Engineer: The target is a PTS EIIB type-3 domain-containing protein from Lactobacillaceae, with this sequence: MKTIMLACAGGMSSSLLVTRMKKAMVKRNLEFNIFATGADVIPDEYRKTHPEVILIGPQVSYMLAKVKPEVDVPIAVIDSKSYGLMDGEKVLDQALAMM

The starting design is a 94-residue minibinder: GLRRIKRLIRRALELIEEIARLILRGLGRTPEFDRDVRELRRVAGEIVRRLPELDGENEHFEYEDIATTKRRLRDHADELEWHAEFWEEEVRRQ

The predicted pose of the binder on its target:
């Protein structure tokens, strides 16, 4: 089963976003492991869970340059409007387009 | 303590969902929106104000040090402020 990893500063808003992404995934009859972690542990979680894509919350977008050299998978910042509105459908779209 | 902070986090998540629904209705700035954003900011501030209370609660930090827990909780409050700013900008456009 392929994995989508989200990373944010505190993980609170991203937990809600993951729930909404999972609802969209089930509705589309897709199977992914979707979870959120802290931005400070992205390299460790990457090595542990082998995600297919990594999405970073917009408030920690500065982490992208630091983490990108340490991973071999697509990594991008979540669209700010989709994140702010908790639009699980659109964030799932973003993740799938990166695959 | 930690129980109070956890309740504040749960309240914040409820507010985030409620505010997102208000924005998606496209009605612009309403008294309900103003009230909810104000409450979200109050909750964010309260989380930060209560962080020193964790210094006296040892039984809930056996697998994570206090400094790491406080940093994550402060990051939660910063996320709430980001959302408040985002939503205020969105209603300005409505």
């Amino acid at each position: 089963m392929k994995t989508i990893m989200l990373a944010c500063a505190g993980g609170m808003s991203s937990s809600l976003l993951v729930t909404r992404m999972k609802k969209a995934m089930v509705k589309r009859n897709l199977e992914f492991n979707i979870f959120a972690t802290g931005a400070d542990v992205i390299p460790d979680e990457y090595r542990k869970t082998h995600p297919e894509v990594i999405l970073i919350g917009p408030q920690v977008s500065y982490m992208l340059a630091k983490v990108k050299p340490e991973v071999d998978v697509p990594i991008a910042v979540i669209d700010s409007k989709s994140y702010g509105l908790m639009d699980g459908e659109k964030v799932l779209d973003q993740a799938l387009a990166m695959m | 303590g930690l129980r109070r902070i956890k309740r504040l986090i749960r309240r914040a998540l409820e507010l985030i969902e409620e505010i997102a629904r208000l924005i998606l209705r496209g009605l612009g700035r309403t008294p309900e929106f103003d009230r909810d954003v104000r409450e979200l900011r109050r909750v964010a501030g309260e989380i930060v104000r209560r962080l020193p209370e964790l210094d006296g609660e040892n039984e809930h930090f056996e697998y994570e040090d206090i400094a790491t827990t406080k940093r994550r909780l402060r990051d939660h409050a910063d996320e709430l402020e980001w959302h408040a700013e985002f939503w205020e900008e969105e209603v300005r456009r409505q």

How does it sit?

Analyst: Its third helix runs along the target, with His76 and Glu79 hydrogen-bonding to the backbone around target Gly10, and Trp82, His83, Phe86 and Trp87 meeting the stretch around target Gly84. Its first helix covers target Met12, Leu16, Arg20 and Leu85. All structures and changes in binding here are computed, not measured.

Engineer: The first step is Glu79→Asp with Phe86→Gln. Glu79 bonds to the target backbone from Gly10 to Ser13, and Phe86 lies against target Lys81, Gly84 and Leu85. What happens?

Analyst: The variant ranks far lower than the start and has no reliable pose. Shorter reach at 79 or lost aromatic packing at 86 could be responsible.

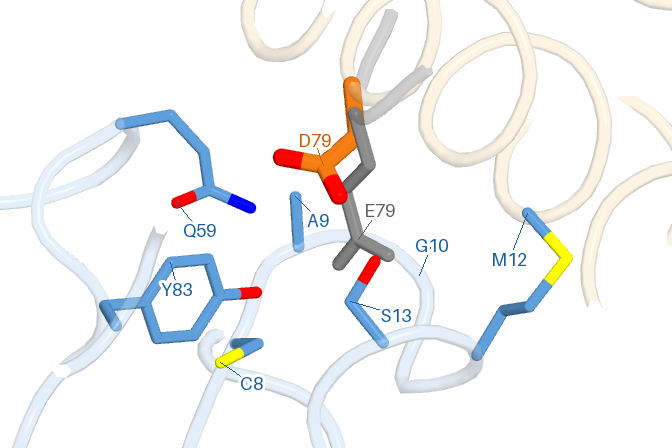
Glu79→Asp near target Gly10 and Ser13, with the old side chain gray, the new one orange and target residues blue. The close-ups each come from a single predicted structure, whose polar contacts are dashed; the description keeps to bonds found in a majority of the models.

Engineer: What about Ala20→Phe with Asp75→Ser? Ala20 touches target Leu85, and Asp75 touches target Ala9.

Analyst: The pair is predicted to weaken binding. The binder's placement is uncertain, so crowding by the larger ring is only a guess.

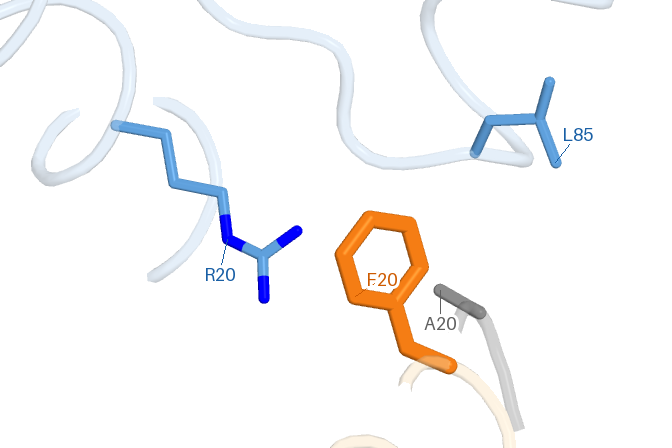
Ala20→Phe beside target Arg20 and Leu85.

Engineer: Next are His76→Phe and Phe86→Glu. His76 bonds to the backbone of target Gly10 and Met12, while Phe86 covers target Lys81, Gly84 and Leu85.

Analyst: This ranks far lower, with no dependable model of the complex. A charge against target Leu85 may be costly, but the edits cannot be separated.

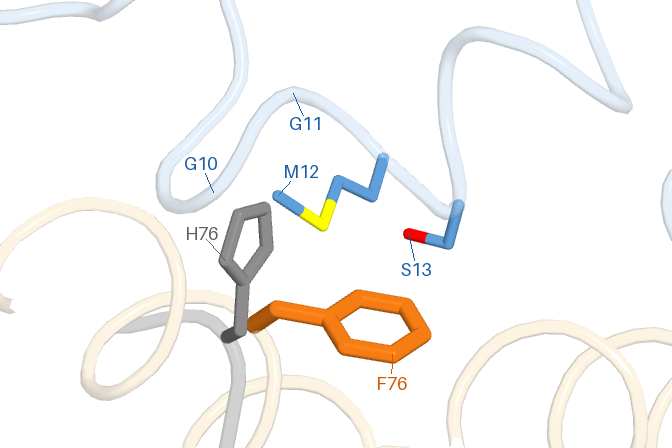
His76→Phe beside target Gly10, Gly11, Met12 and Ser13.

Engineer: And Glu17→Asp with His83→Asn? Glu17 touches target Leu16 and forms a salt bridge with target Arg20. His83 bonds to target Ser13 and rests on target Tyr83 and Gly84.

Analyst: It is predicted to bind worse, and its pose is unresolved. Both replacements are smaller and may fall short of their partners.

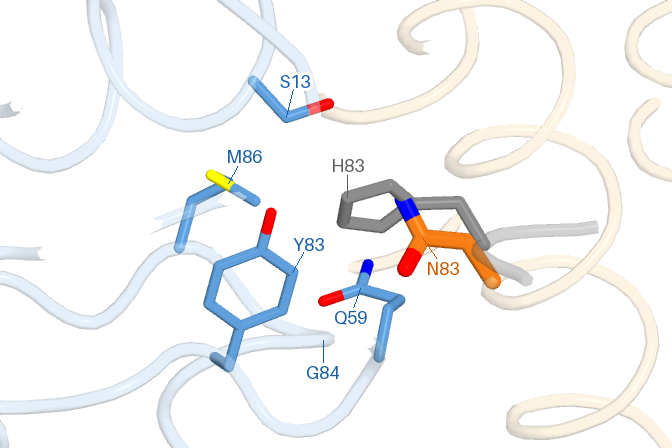
His83→Asn among target Ser13, Tyr83 and Gly84.

Engineer: Now take Arg72→Gln with His76→Phe. Arg72 pairs with target Asp40, and His76 lies along target Gly10 to Met12.

Analyst: It ranks about level with the start, which remains the running best. Gln72 only grazes target Gly10 and Met12. Phe76 and binder Leu73 meet that methionine as binder Leu13 and Leu80 leave it. New packing may offset the lost polar contacts, or those may contribute little.

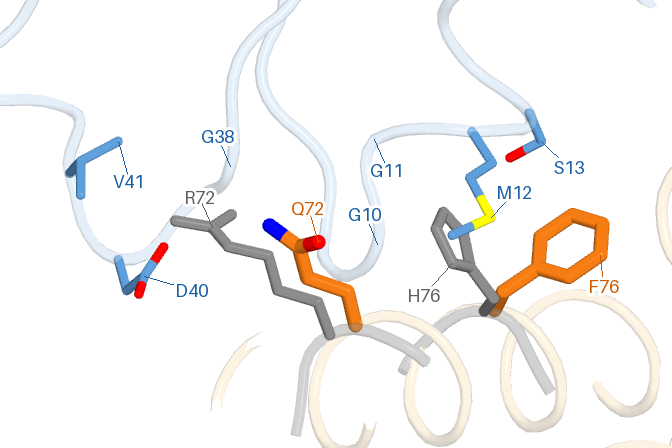
His76→Phe and Arg72→Gln with target Gly10, Met12 and Asp40.

Engineer: How about Glu17→Leu with His76→Phe? Glu17 meets target Leu16 and Arg20, and His76 has its bonds to the target backbone.

Analyst: This ranks far higher and becomes the running best, so both edits carry forward. Leu17 nestles against target Leu16 and Met86. Phe76 sits on target Met12, joined by binder Phe61 and Leu73, although binder His83 loses its bond to target Ser13. Since Phe76 brings no net gain alongside Gln72, the nonpolar fit of Leu17 probably matters, perhaps in combination with the ring.

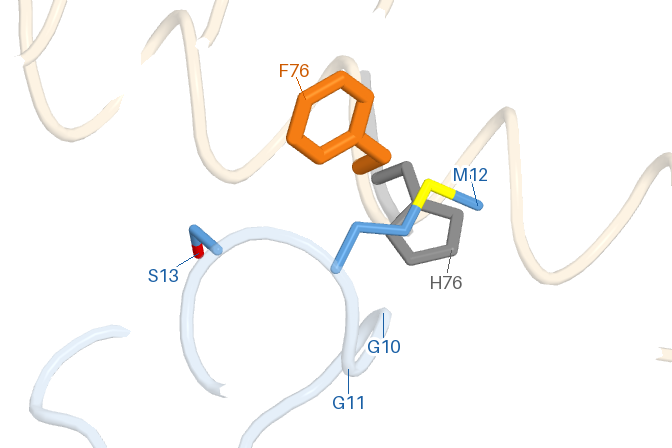
His76→Phe against the target stretch from Gly10 to Ser13.

Engineer: From that design come Phe76→Ile and Trp82→Gln. Phe76 touches target Met12, and Trp82 spans target Pro58, Gln59, Ser80 and Tyr83.

Analyst: They are predicted to destabilize the complex greatly, and no clear pose emerges. Glutamine probably cannot replace tryptophan's broad face, though the branched isoleucine may also fit poorly.

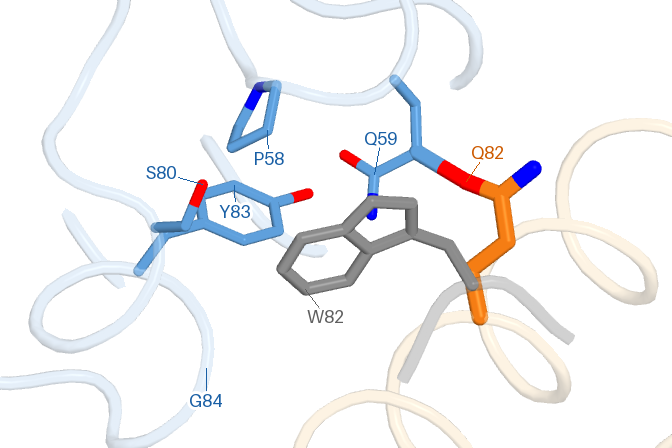
Trp82→Gln among target Pro58, Gln59, Ser80 and Tyr83.

Engineer: What do Arg72→Met and Phe76→Tyr do? The old residues contact target Asp40 and Met12, respectively.

Analyst: Predicted binding is essentially unchanged, and neither is kept. Met72 just brushes target Gly10, while Tyr76 contacts target Met12 and Ser13. The salt bridge looks dispensable, and tyrosine seems to preserve the aromatic packing.

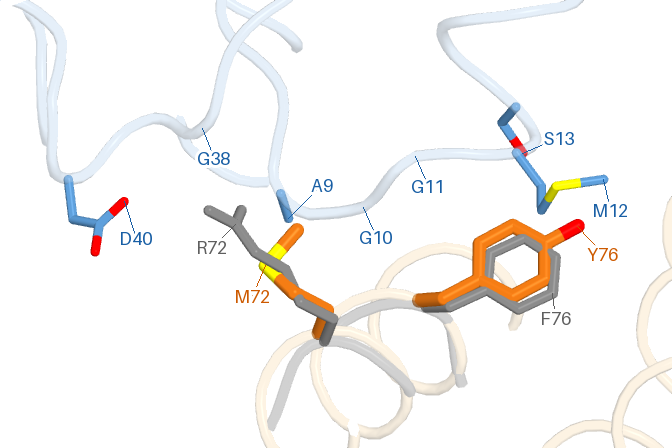
Phe76→Tyr and Arg72→Met near target Met12, Ser13 and Asp40.

Engineer: Then Arg72→Ile with Trp82→Asn, changing the partner of target Asp40 and the ring over target Pro58 and Tyr83?

Analyst: That ranks far lower and cannot be placed reliably. Other replacements of Arg72 are tolerated, so losing Trp82 is the likelier cause.

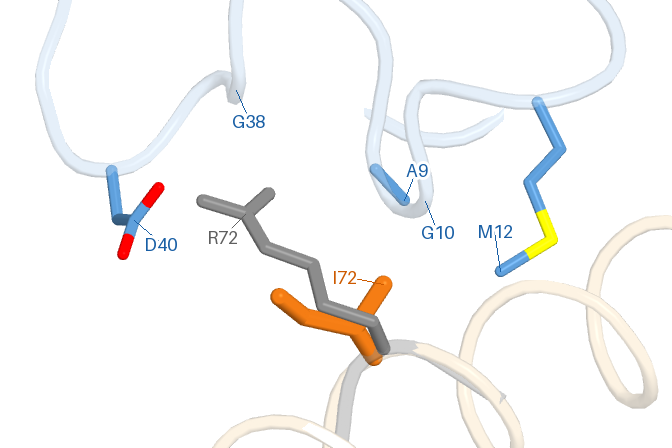
Arg72→Ile near target Gly10, Gly38 and Asp40.

Engineer: This step combines Leu17→Glu and Asp36→Leu. Leu17 touches target Leu16 and Met86, while Asp36, on the second helix, has no lasting target contact.

Analyst: It is predicted to bind worse. Glu17 regains the salt bridge to target Arg20 and still touches target Leu16, but leaves target Met86. Leu36 stays off the interface. This suggests that nonpolar packing at 17 is worth more than the charge pair, though an effect from 36 is possible.

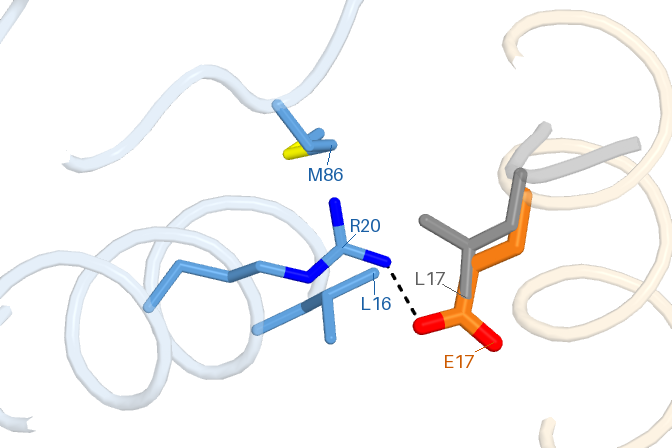
Leu17→Glu with target Leu16, Arg20 and Met86.

Engineer: What of Ile9→Val, in the first helix, with Phe76→Tyr? Both old residues lean on target Met12.

Analyst: The variant ranks lower. Both new residues still reach target Met12, while binder Ile16 loses target Met86. The contacts explain little, though the smaller valine may fit less snugly.

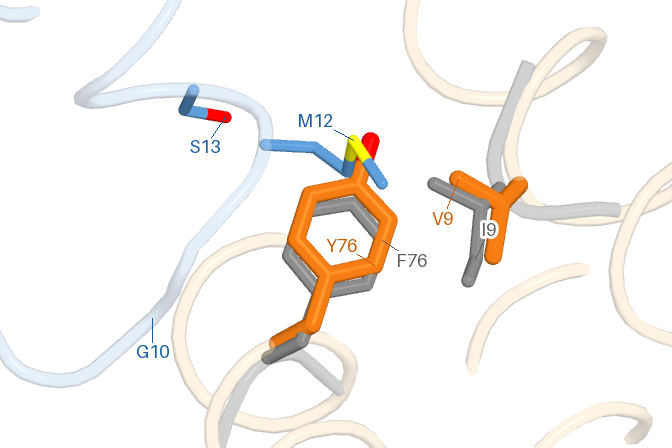
Phe76→Tyr and Ile9→Val around target Met12.

Engineer: Next are Ala20→Arg and Glu79→Asn. Ala20 touches target Leu85. In the running best, Glu79 bonds to target Ser13 and the backbone of target Ala9 and Gly10.

Analyst: These are predicted to weaken binding. The new arginine bonds to the backbone of target Leu85 but sits near the target's own Arg20, and binder Leu17 loses its packing. Asn79 keeps only the bond to target Ser13. Charge repulsion and lost backbone bonds could both contribute.

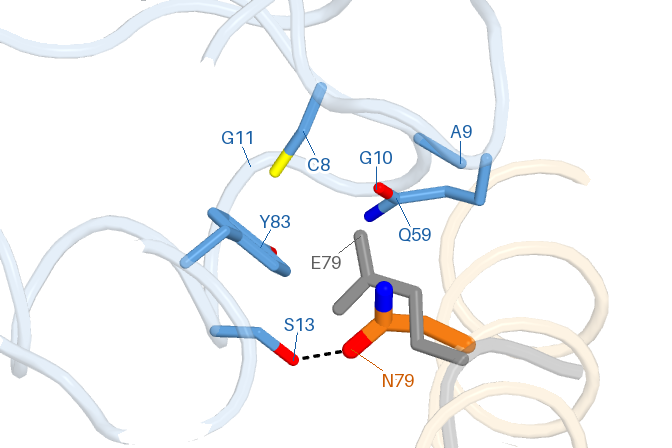
Glu79→Asn beside target Ala9, Gly10 and Ser13.

Engineer: And Glu79→Arg with Phe86→Trp? Glu79 engages the target's Ala9 and Gly10 loop, and Phe86 now rests on target Ser80 and Lys81.

Analyst: It is predicted to bind far worse. Arg79 bonds to the backbone of target Ala9 and touches target Gln59 and Tyr83. Trp86 spreads onto target Gly84 and Leu85, where binder Trp87 loses packing. Backbone NH groups in such a loop tend to suit a negative charge, so the reversal is a plausible cause, though not an isolated one.

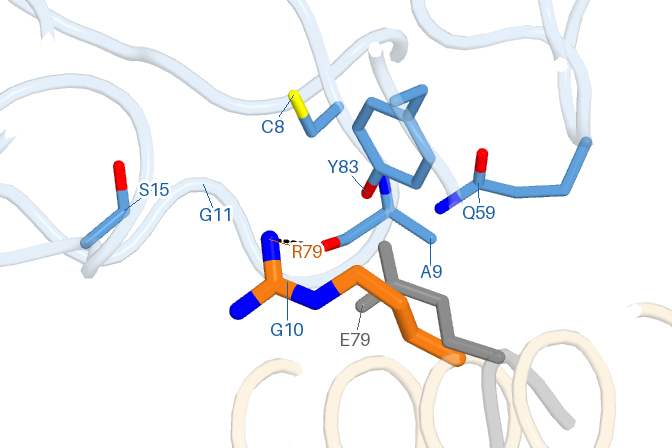
Glu79→Arg among target Ala9, Gln59 and Tyr83.

Engineer: What about His83→Ile with Phe86→Asp? His83 lies on target Tyr83 and Gly84, and Phe86 on target Ser80 and Lys81.

Analyst: It ranks far lower, without a trustworthy pose. Removing both rings probably leaves this target surface poorly covered.

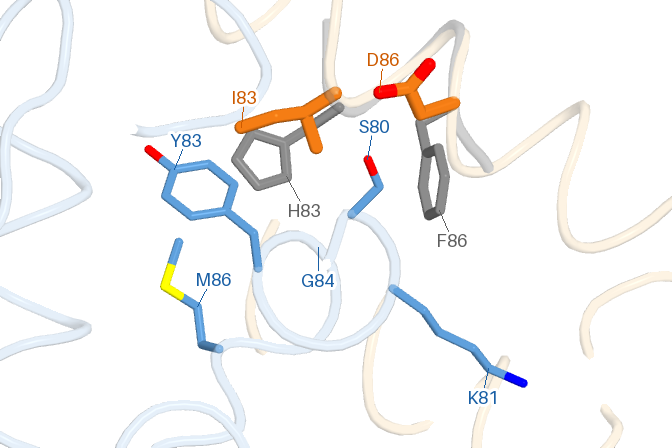
His83→Ile and Phe86→Asp near target Ser80, Lys81, Tyr83 and Gly84.

Engineer: Now Arg71→Val with Phe76→Tyr. Arg71 forms a salt bridge with target Asp40, and Phe76 covers target Met12.

Analyst: The ranking is about the same, so the running best stands. Tyr76 stays on target Met12, Val71 makes no persistent contact, and binder Arg72 also lets go of target Asp40. Those charge pairs apparently add little.

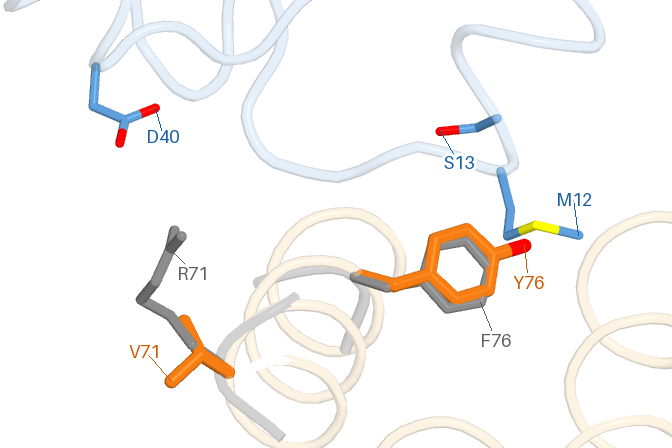
Phe76→Tyr and Arg71→Val with target Met12, Ser13 and Asp40.

Engineer: How do Glu79→Leu and Phe86→Asp fare? Glu79 bonds to target Ala9, Gly10 and Ser13, and Phe86 meets target Ser80 and Lys81.

Analyst: They are predicted to destabilize the complex severely, leaving no credible pose. Leucine's side chain cannot hydrogen-bond and aspartate offers little packing surface, so either may be responsible.

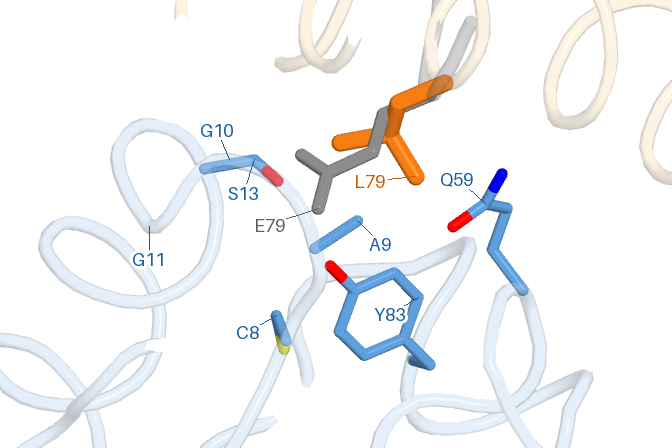
Glu79→Leu near target Ala9, Gly10 and Ser13.

Engineer: Take Glu79→Asp with Gln94→Arg. Glu79 has those same bonds, and Gln94, at the binder's tail, has no regular target partner.

Analyst: Predicted binding holds about steady, and neither edit is adopted. Asp79 bonds to target Ser13 and Tyr83, while Arg94 finds no partner. A shorter acid seems acceptable, which points toward Gln86 as the trouble in the first step, although that starts from a different design.

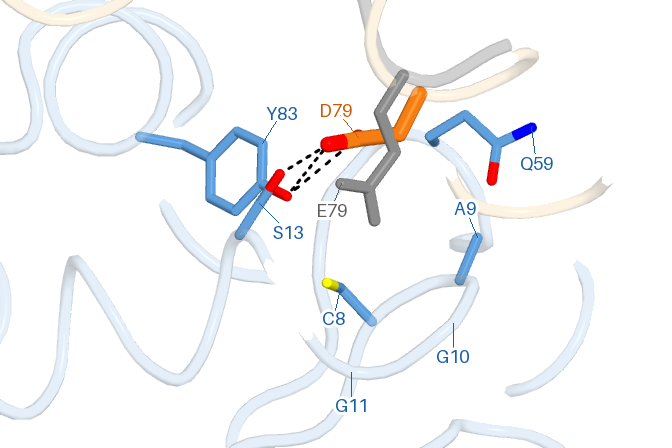
Glu79→Asp beside target Gly10, Ser13 and Tyr83.

Engineer: And His83→Phe with Trp87→Tyr? His83 contacts target Tyr83 and Gly84, and Trp87 contacts target Gly84 and Leu85.

Analyst: The pair is predicted to strengthen binding and gives the new running best. Phe83 keeps the histidine's contacts and adds target Ser13 and Met86. Tyr87 bonds to the backbone of target Gly84, and binder Phe86 shifts onto target Gly84 and Leu85. A larger nonpolar ring at 83 may fill the site better, and a smaller one at 87 may leave its neighbor room, but neither edit can take sole credit.

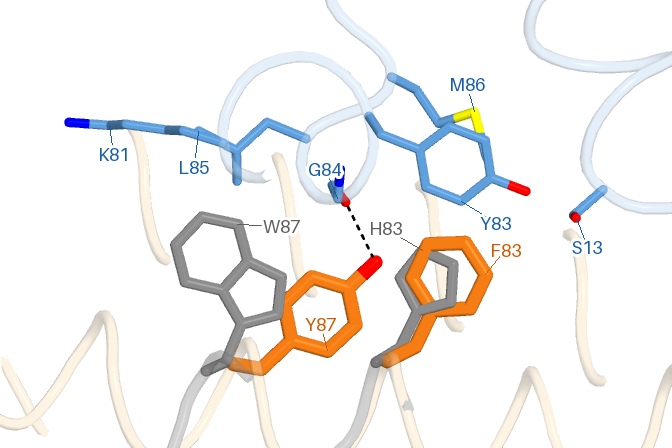
His83→Phe and Trp87→Tyr among target Ser13, Tyr83, Gly84 and Met86.

Engineer: Which design is best overall?

Analyst: This one, which ranks far higher than the start: GLRRIKRLIRRALELILEIARLILRGLGRTPEFDRDVRELRRVAGEIVRRLPELDGENEHFEYEDIATTKRRLRDFADELEWFAEFYEEEVRRQ

It carries Glu17→Leu, His76→Phe, His83→Phe and Trp87→Tyr, and its interface is predicted with confidence.

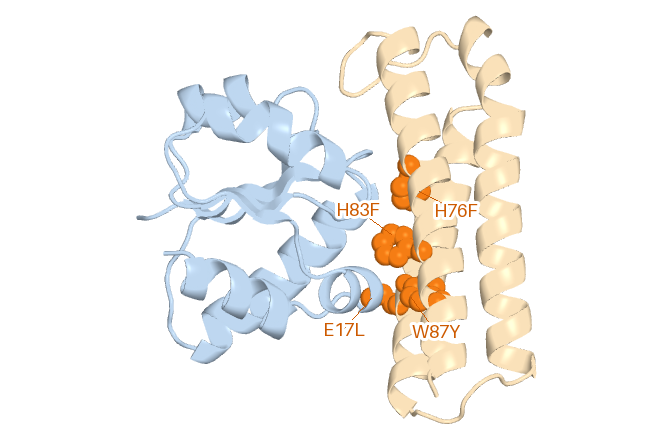
The whole final complex, with the target pale blue, the binder pale orange and side chains that differ from the start as orange spheres.

Engineer: So what does this target want from a binder?

Analyst: The predictions favor nonpolar and aromatic packing around an acidic anchor, though the paired edits make each assignment an inference. On the first helix, that means leucine at 17 against target Leu16 and Met86, with Ile9 and the small Ala20 retained. On the third, it means an aromatic ring at 76 over target Met12 and an acid at 79 near target Ser13. Trp82, Phe83, Phe86 and Tyr87 then cover the surface around target Tyr83 and Gly84.

Salt bridges from binder positions 71 and 72 to target Asp40 appear optional. The predictions disfavor designs with bulk at 20, a neutral or positive residue at 79, or a smaller polar side chain in place of the ring at 82 or 86.